# Substitutions in a minibinder against a bacterial NifU-like protein

The target is a bacterial NIF system FeS cluster assembly protein containing a NifU N-terminal domain, and the binder is a 79-residue minibinder.

Target sequence: MADLDEIYNTRILELAGAISHTERLEHADARATAHSKLCGSTVTIDLALRDGRVSDYGQSVKACLLGQASASVMAREIVGSTPDELHAVARKMRAMLKDGGPPPAGRWADLATLEPVRNYKARHASTLLVFDAVESALDDIAAGRDAAVAGQ

Starting design: DELEEKKKELFERLAKGFLSDLREQKKEDPDFKVSDKFIRRQANLLEKVMDKRLKKPTKGIAKILYKILKEEVKKILEQ

Predicted structure:
């Protein structure tokens, strides 16, 4: 029998319970949805940038408990972050889960509670959905701002 | 009342998320099993998280949560 206590611990439930920014933004620079066909989880996020940093954030999280925990940390830390920082934490999460890499540190350190998920490959995709959605939104903003500059 | 609605919403979101994880585990491993001790611990943790988020004790709700989770887990493991 698999012992699930390593994954579904007090901290994971606390993070999922504390999820924030769950209202839609009225004015967003980009919106992105990440969906796992494997488990049916869906994360939609709204993103606004100002002066090279995230100024506002909204999310709709229909995900497993692990995805809710990831989204909770993202929502807590994303305002004030740069695109480079967000791409870096996404890379660190993928490395931690898939490649045995160290957990994120600093203000992202609560993501370390998800390190045991590395042993449960079926749970990787849902855990990563919020990072996928944020990166997609950042890419759209960069592409749209490039197009706007070119057309003006 | 507003507090009762917040209790329902929080429980449903967390419980559905937890059950969704177990459902996917069962798909990956048809022999997947979950101990009763684990289910009871999760019910206790859910009560603790709900109390903290709602800043009000839920008195005895862990026993109710355990019964609900046990029934739902049984359905997942059987189907």
């Amino acid at each position: 029998m698999a012992d699930l206590d390593e994954i579904y611990n007090t901290r994971i439930l606390e993070l999922a319970g504390a999820i924030s920014h769950t209202e839609r933004l009225e004015h967003a620079d980009a919106r992105a949805t990440a969906h796992s066909k494997l488990c049916g989880s869906t994360v939609t996020i709204d993103l606004a940038l100002r002066d090279g940093r995230v100024s506002d954030y909204g999310q709709s999280v229909k995900a497993c408990l692990l995805g809710q925990a990831s989204a909770s940390v993202m929502a807590r830390e994303i305002v004030g972050s740069t695109p480079d920082e967000l791409h870096a934490v996404a890379r660190k999460m993928r490395a931690m889960l898939k490649d045995g890499g160290p957990p994120p540190a600093g203000r992202w350190a609560d993501l370390a509670t998800l390190e045991p998920v590395r042993n449960y490959k079926a749970r990787h995709a849902s855990t990563l959905l919020v990072f996928d959605a944020v990166e997609s939104a950042l890419d759209d903003i960069a592409a749209g701002r490039d197009a706007a500059v070119a057309g003006q | 009342d507003e507090l009762e609605e917040k209790k329902k919403e929080l429980f449903e979101r967390l419980a559905k998320g937890f059950l969704s994880d177990l459902r996917e585990q069962k798909k990956e491993d048809p022999d997947f099993k979950v101990s009763d001790k684990f289910i009871r611990r999760q019910a206790n943790l859910l009560e603790k998280v709900m109390d903290k988020r709602l800043k009000k004790p839920t008195k005895g709700i862990a026993k109710i949560l355990y019964k609900i989770l046990k029934e739902e887990v049984k359905k997942i493991l059987e189907q």

Every structure here is computed, and every binding outcome is inferred from those structures rather than measured.

The binder meets the target with two helices. On the first, Arg13 and Gly17 hydrogen-bond to target Gln68 and Leu65 respectively, while Asp21 forms a salt bridge with target Arg123. On the second, Phe38, Leu45 and Val49 lie along the target's N-terminal region, and Arg41 pairs with target Asp5. Each round makes substitutions in the parent sequence, the best design so far. Residues belong to the binder unless marked as the target's.

Round 1. Arg13 hydrogen-bonds to target Gln68 and the backbone of target Ala16, and Glu24 rests against target Cys39 and Arg123. Incorporating Arg13 to Met and Glu24 to Asp is predicted to reduce affinity sharply. No reliable bound arrangement emerges. Methionine cannot reproduce arginine's side-chain hydrogen bonds, a plausible cause, although the shorter Asp24 may contribute.

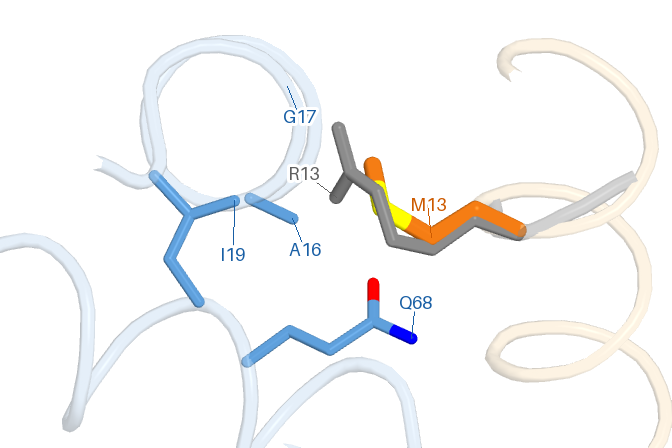
Arg13 to Met is shown with the old side chain in gray, the new one in orange, and target Ala16, Gly17, Ile19 and Gln68 in blue. Here and below, any dashes link polar atoms that lie close in one sampled model; the text counts only contacts that most of the models share.

Round 2. Consider Asp21 to Thr and Lys33 to Arg. Besides its salt bridge, Asp21 hydrogen-bonds to target Tyr8 and the backbone of target Leu65; Lys33, in the loop, has no lasting contact. Predicted affinity is greatly lowered. Thr21 keeps the backbone bond but loses the other two interactions, and Arg33 remains unengaged. Removing the carboxylate probably outweighs the hydrogen bonds gained elsewhere.

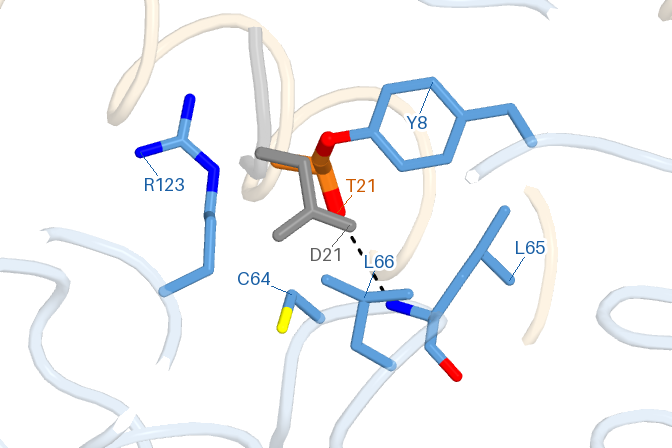
Asp21 to Thr is shown among target Tyr8, Cys64, Leu65, Leu66 and Arg123.

Round 3. Leu14 lies against target Ala16 and Gly17, while Lys52 grazes target Glu14. Leu14 to Val with Lys52 to Leu yields a binder expected to grip the target far less firmly. Its placement is too uncertain to assign contacts. Valine, shorter and branched near the backbone, may fail to reach the small residues that leucine covers.

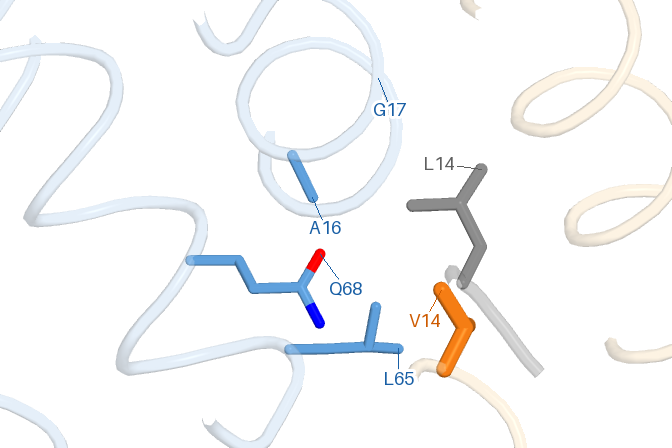
Leu14 to Val is shown beside target Ala16, Gly17, Leu65 and Gln68.

Round 4. Leu10 to Tyr, Asp21 to Phe and Glu24 to Tyr replace a faint contact with target Gly17 and both acids near target Arg123. In the prediction, they seem to diminish affinity severely. The complex is poorly defined. Aromatic rings probably suit this polar site badly, since they add bulk and cannot form a salt bridge.

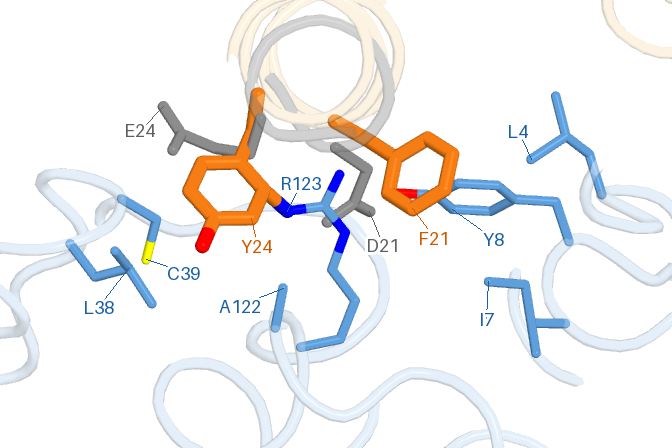
Asp21 to Phe and Glu24 to Tyr are shown near target Tyr8, Cys39 and Arg123.

Round 5. Leu10 and Leu22 brush target Gly17 and Leu4 respectively, and Ser35 has no regular partner. Incorporating Leu10 to Gln, Leu22 to Val and Ser35 to Trp is predicted to reduce affinity. The light contacts persist and Trp35 reaches target Met1, but Gln42 loses its hydrogen bond to the backbone of target Tyr8. With other contacts gained as well, the cause is unclear.

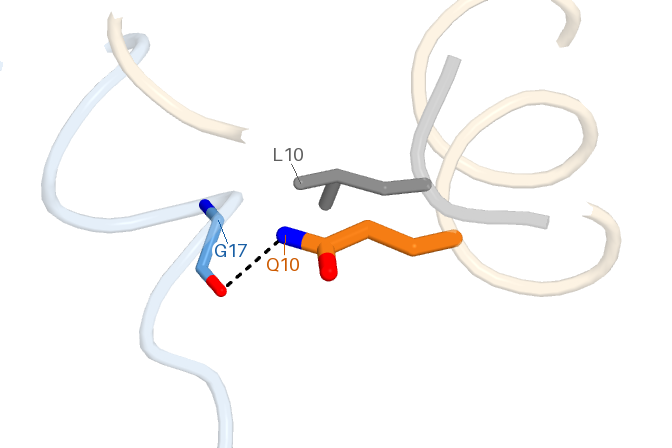
Leu10 to Gln is shown beside target Gly17.

Round 6. Consider Leu14 to Thr and Leu45 to Phe. The first leucine covers target Ala16 and Gly17, the second target Thr10 and Leu13. Computed affinity is much lower than the parent's, and the binder finds no dependable position. Threonine may offer too little nonpolar surface, or phenylalanine may crowd its site.

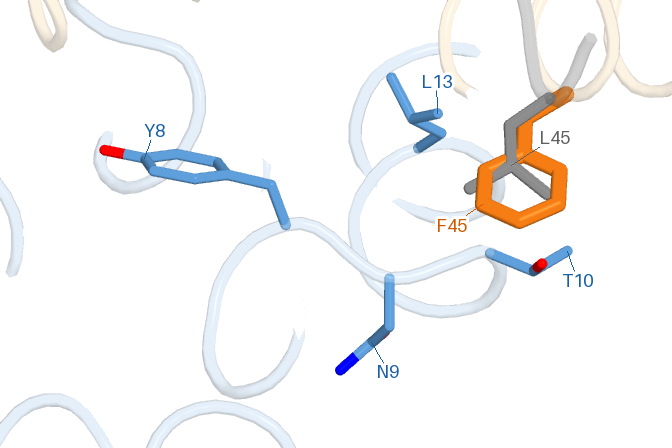
Leu45 to Phe is shown with target Tyr8, Asn9, Thr10 and Leu13.

Round 7. Leu14 to Ile, Glu28 to Lys and Leu45 to Val alter the same leucines and a contact with target Ala122. They yield a binder predicted to grip far less firmly. No trustworthy interface appears. Valine, threonine and isoleucine all branch at the beta carbon, which suggests that position 14 dislikes this shape, although none is tested alone.

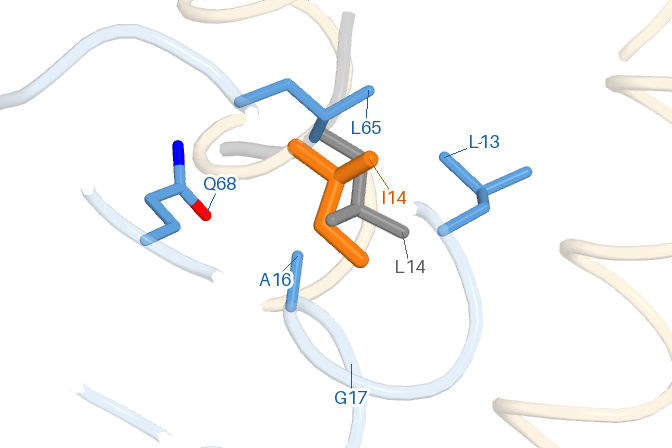
Leu14 to Ile is shown near target Leu13, Ala16, Gly17 and Leu65.

Round 8. Val34 has no persistent contact, Phe38 spans target Leu4, Asp5 and Tyr8, and Leu45 meets target Thr10 and Leu13. Val34 to Asn, Phe38 to Asp and Leu45 to Thr seem to diminish modelled affinity greatly. The binding mode becomes uncertain. These polar replacements probably erode a hydrophobic face, and Asp38 may also repel target Asp5.

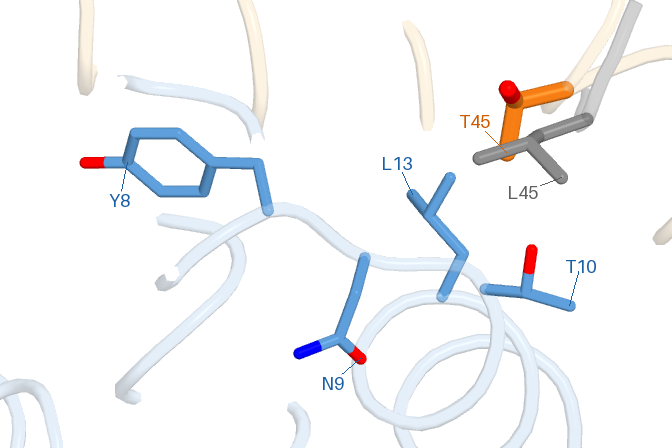
Leu45 to Thr is shown with target Tyr8, Asn9, Thr10 and Leu13.

Round 9. Ser35 is unengaged, Phe38 covers target Leu4, Asp5 and Tyr8, and Val49 touches target Leu13 and Glu14. Incorporating Ser35 to Met, Phe38 to Leu and Val49 to Met is expected to reduce affinity. Met35 reaches target Met1 and Met49 keeps valine's partners, but Leu38 retains only target Leu4. Losing the ring's broad coverage is a likely cause.

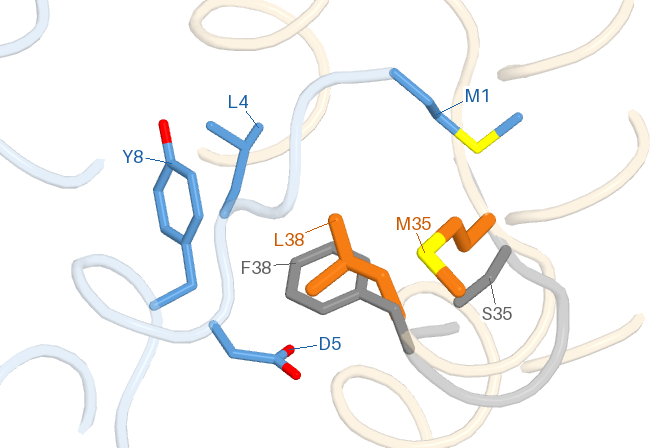
Phe38 to Leu and Ser35 to Met are shown against target Met1, Leu4, Asp5 and Tyr8.

Round 10. Consider Gln25 to Leu and Arg53 to Glu, with the starting design still the parent sequence. Gln25 skims target Tyr120; Arg53 lies over target Gly17 and Ala18, hydrogen-bonding to the glycine's backbone. Predicted affinity is greatly raised, and both substitutions are carried forward. Leu25 nestles among target Tyr8, Tyr120 and Arg123, while Glu53 keeps the packing without the hydrogen bond. Ser20 now meets target Cys64, and Asp21 gains a bond to the backbone of target Leu66. Nonpolar packing against the tyrosines is an attractive explanation, but the two substitutions are not tested separately.

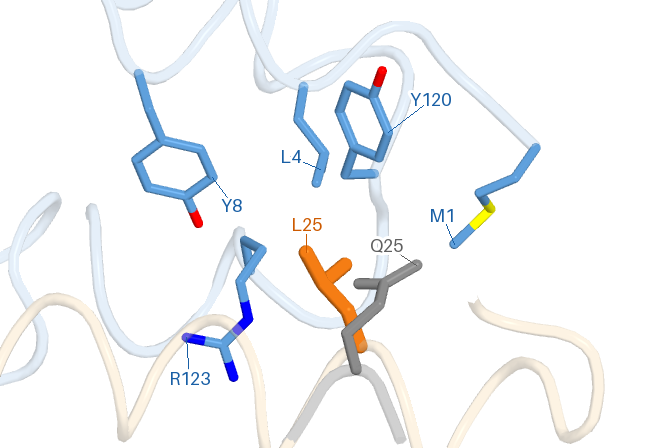
Gln25 to Leu is shown among target Leu4, Tyr8, Tyr120 and Arg123.

Round 11. Leu10 grazes target Gly17, Phe18 touches target Tyr8 and Leu65, and Asp21 bonds to target Tyr8, Leu65, Leu66 and Arg123. Leu10 to His, Phe18 to Ala and Asp21 to Ala yield a binder computed to grip far less firmly. It cannot be placed with confidence, probably because the alanines remove both a polar network and the packing beside it.

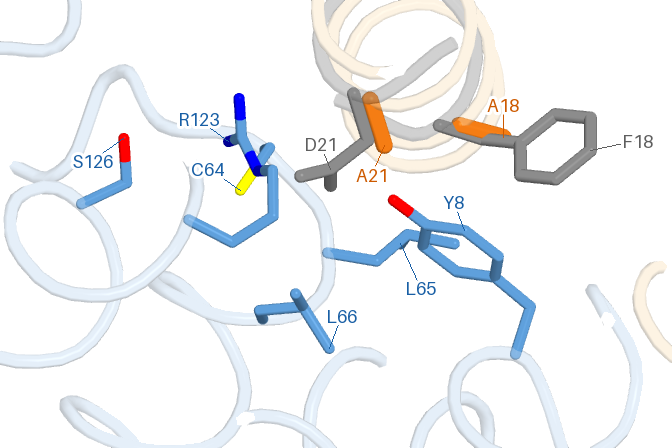
Asp21 to Ala and Phe18 to Ala are shown with target Tyr8, Leu65, Leu66 and Arg123.

Round 12. In the parent sequence, Phe32 rests on target Met1 and Leu4, and Leu45 on target Thr10. Phe32 to Leu with Leu45 to Ile seems to leave predicted affinity about intact, and neither is kept. Leu32 loses steady contact, while Ile45 adds target Leu13. The effects may cancel, or both may be small.

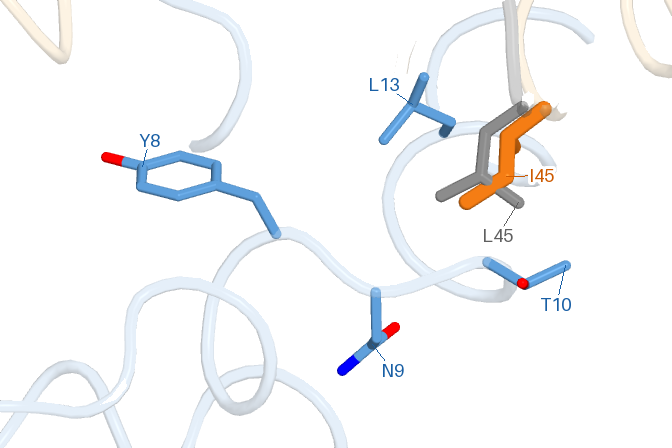
Leu45 to Ile is shown with target Tyr8, Asn9, Thr10 and Leu13.

Round 13. Incorporating Leu45 to Ile alone, at the contact with target Thr10, is predicted not to alter affinity appreciably, so the parent stays. Ile45 again touches target Thr10 and Leu13. Isoleucine appears to serve as well as leucine here, which implies that the Phe32 contacts lost in the previous round matter little.

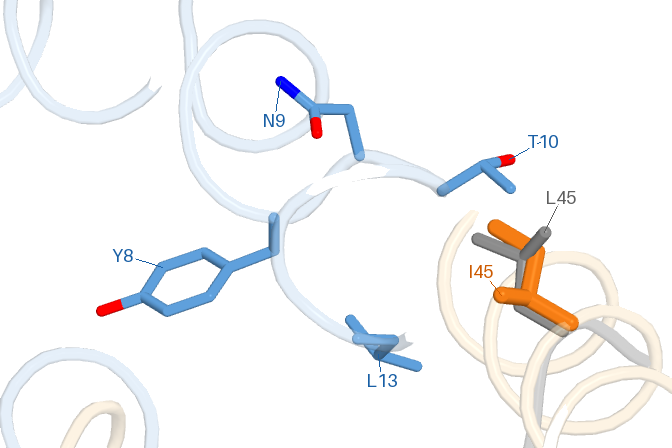
Leu45 to Ile is shown beside target Thr10 and Leu13.

Round 14. Consider Phe18 to Val, Glu24 to Met and Phe32 to Tyr. Phe18 touches target Tyr8 and Leu65, Glu24 target Cys39 and Arg123, and Phe32 target Met1 and Leu4. Modelled affinity is sharply lowered. Met24 adds target Leu38 and Tyr32 keeps both partners, but Val18 loses target Tyr8. Asp21 also parts from target Leu66, and Glu28 from target Ala122. Valine may be too short, and removing a negative charge near target Arg123 may add to the cost.

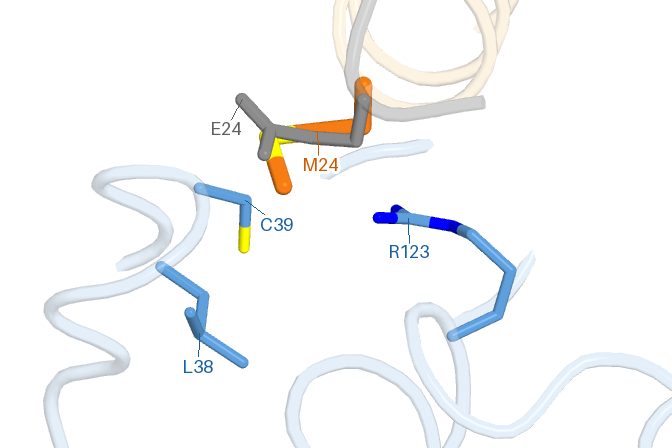
Glu24 to Met is shown beside target Leu38, Cys39 and Arg123.

Round 15. Phe18 to Leu replaces the ring lying against target Tyr8 and Leu65. It yields a binder predicted to grip more firmly, which becomes the parent sequence. Leu18 touches the same residues, so the contacts alone do not explain the gain. Leucine may fit more comfortably than the ring while keeping the reach that valine lacks.

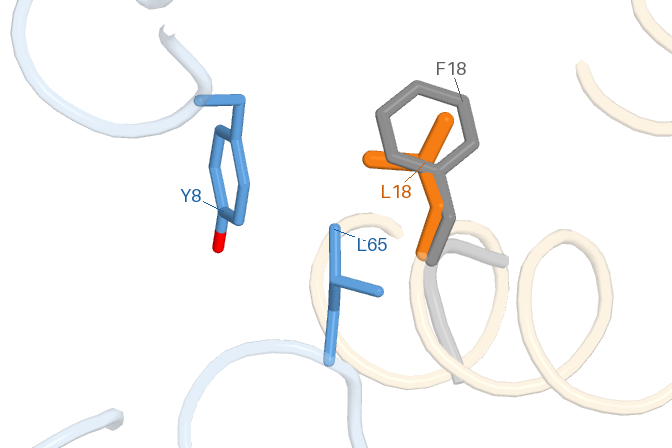
Phe18 to Leu is shown against target Tyr8 and Leu65.

Round 16. Phe32 now touches target Leu4, Leu45 target Thr10 and Leu13, and Leu46 target Leu13. Phe32 to Leu, Leu45 to Ile and Leu46 to Met seem to enhance predicted affinity, and all are kept. Leu32 only brushes target Leu4, while Ile45 and Met46 retain their partners. Elsewhere, Leu10 takes over target Gly17 from Leu14, and Leu25 regains target Tyr8. Because the first two substitutions are neutral in an earlier parent, flexible Met46 may be improving the fit, but it is never tested alone.

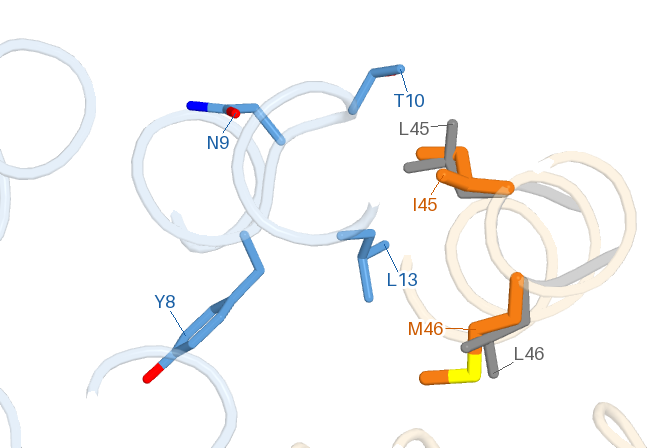
Leu45 to Ile and Leu46 to Met are shown with target Tyr8, Asn9, Thr10 and Leu13.

The best design combines Phe18 to Leu, Gln25 to Leu, Phe32 to Leu, Leu45 to Ile, Leu46 to Met and Arg53 to Glu. Its interface is modelled with confidence, and it is predicted to bind far better than the starting design.

Final sequence: DELEEKKKELFERLAKGLLSDLRELKKEDPDLKVSDKFIRRQANIMEKVMDKELKKPTKGIAKILYKILKEEVKKILEQ

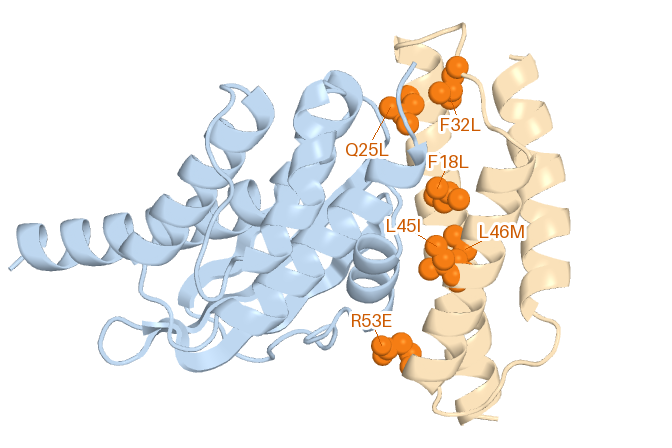
The final complex is shown with the target in pale blue, the binder in pale orange and the substituted side chains as orange spheres.

Against this target, the predictions favor a polar anchor flanked by fitted nonpolar side chains. Asp21 supplies the anchor, engaging target Tyr8 and Arg123 and the backbone of target Leu65 and Leu66. Leucine is favored at position 18 and probably at 25, both against target Tyr8. The first helix also retains Arg13 for its hydrogen bonds, Gly17 for its backbone contact, Leu14 for packing and Glu24 near target Arg123. On the second helix, the predictions favor the broad ring of Phe38 and nonpolar cover for target Leu13, with leucine or isoleucine at 45 alongside Met46 and Val49. The ring at 32 and the hydrogen bond from 53 appear dispensable. The changes to avoid, inferred from combined substitutions, are removing the charges at 13 and 21, placing beta-branched residues at 14, shortening 18 below leucine, and making 38 or 45 small or polar.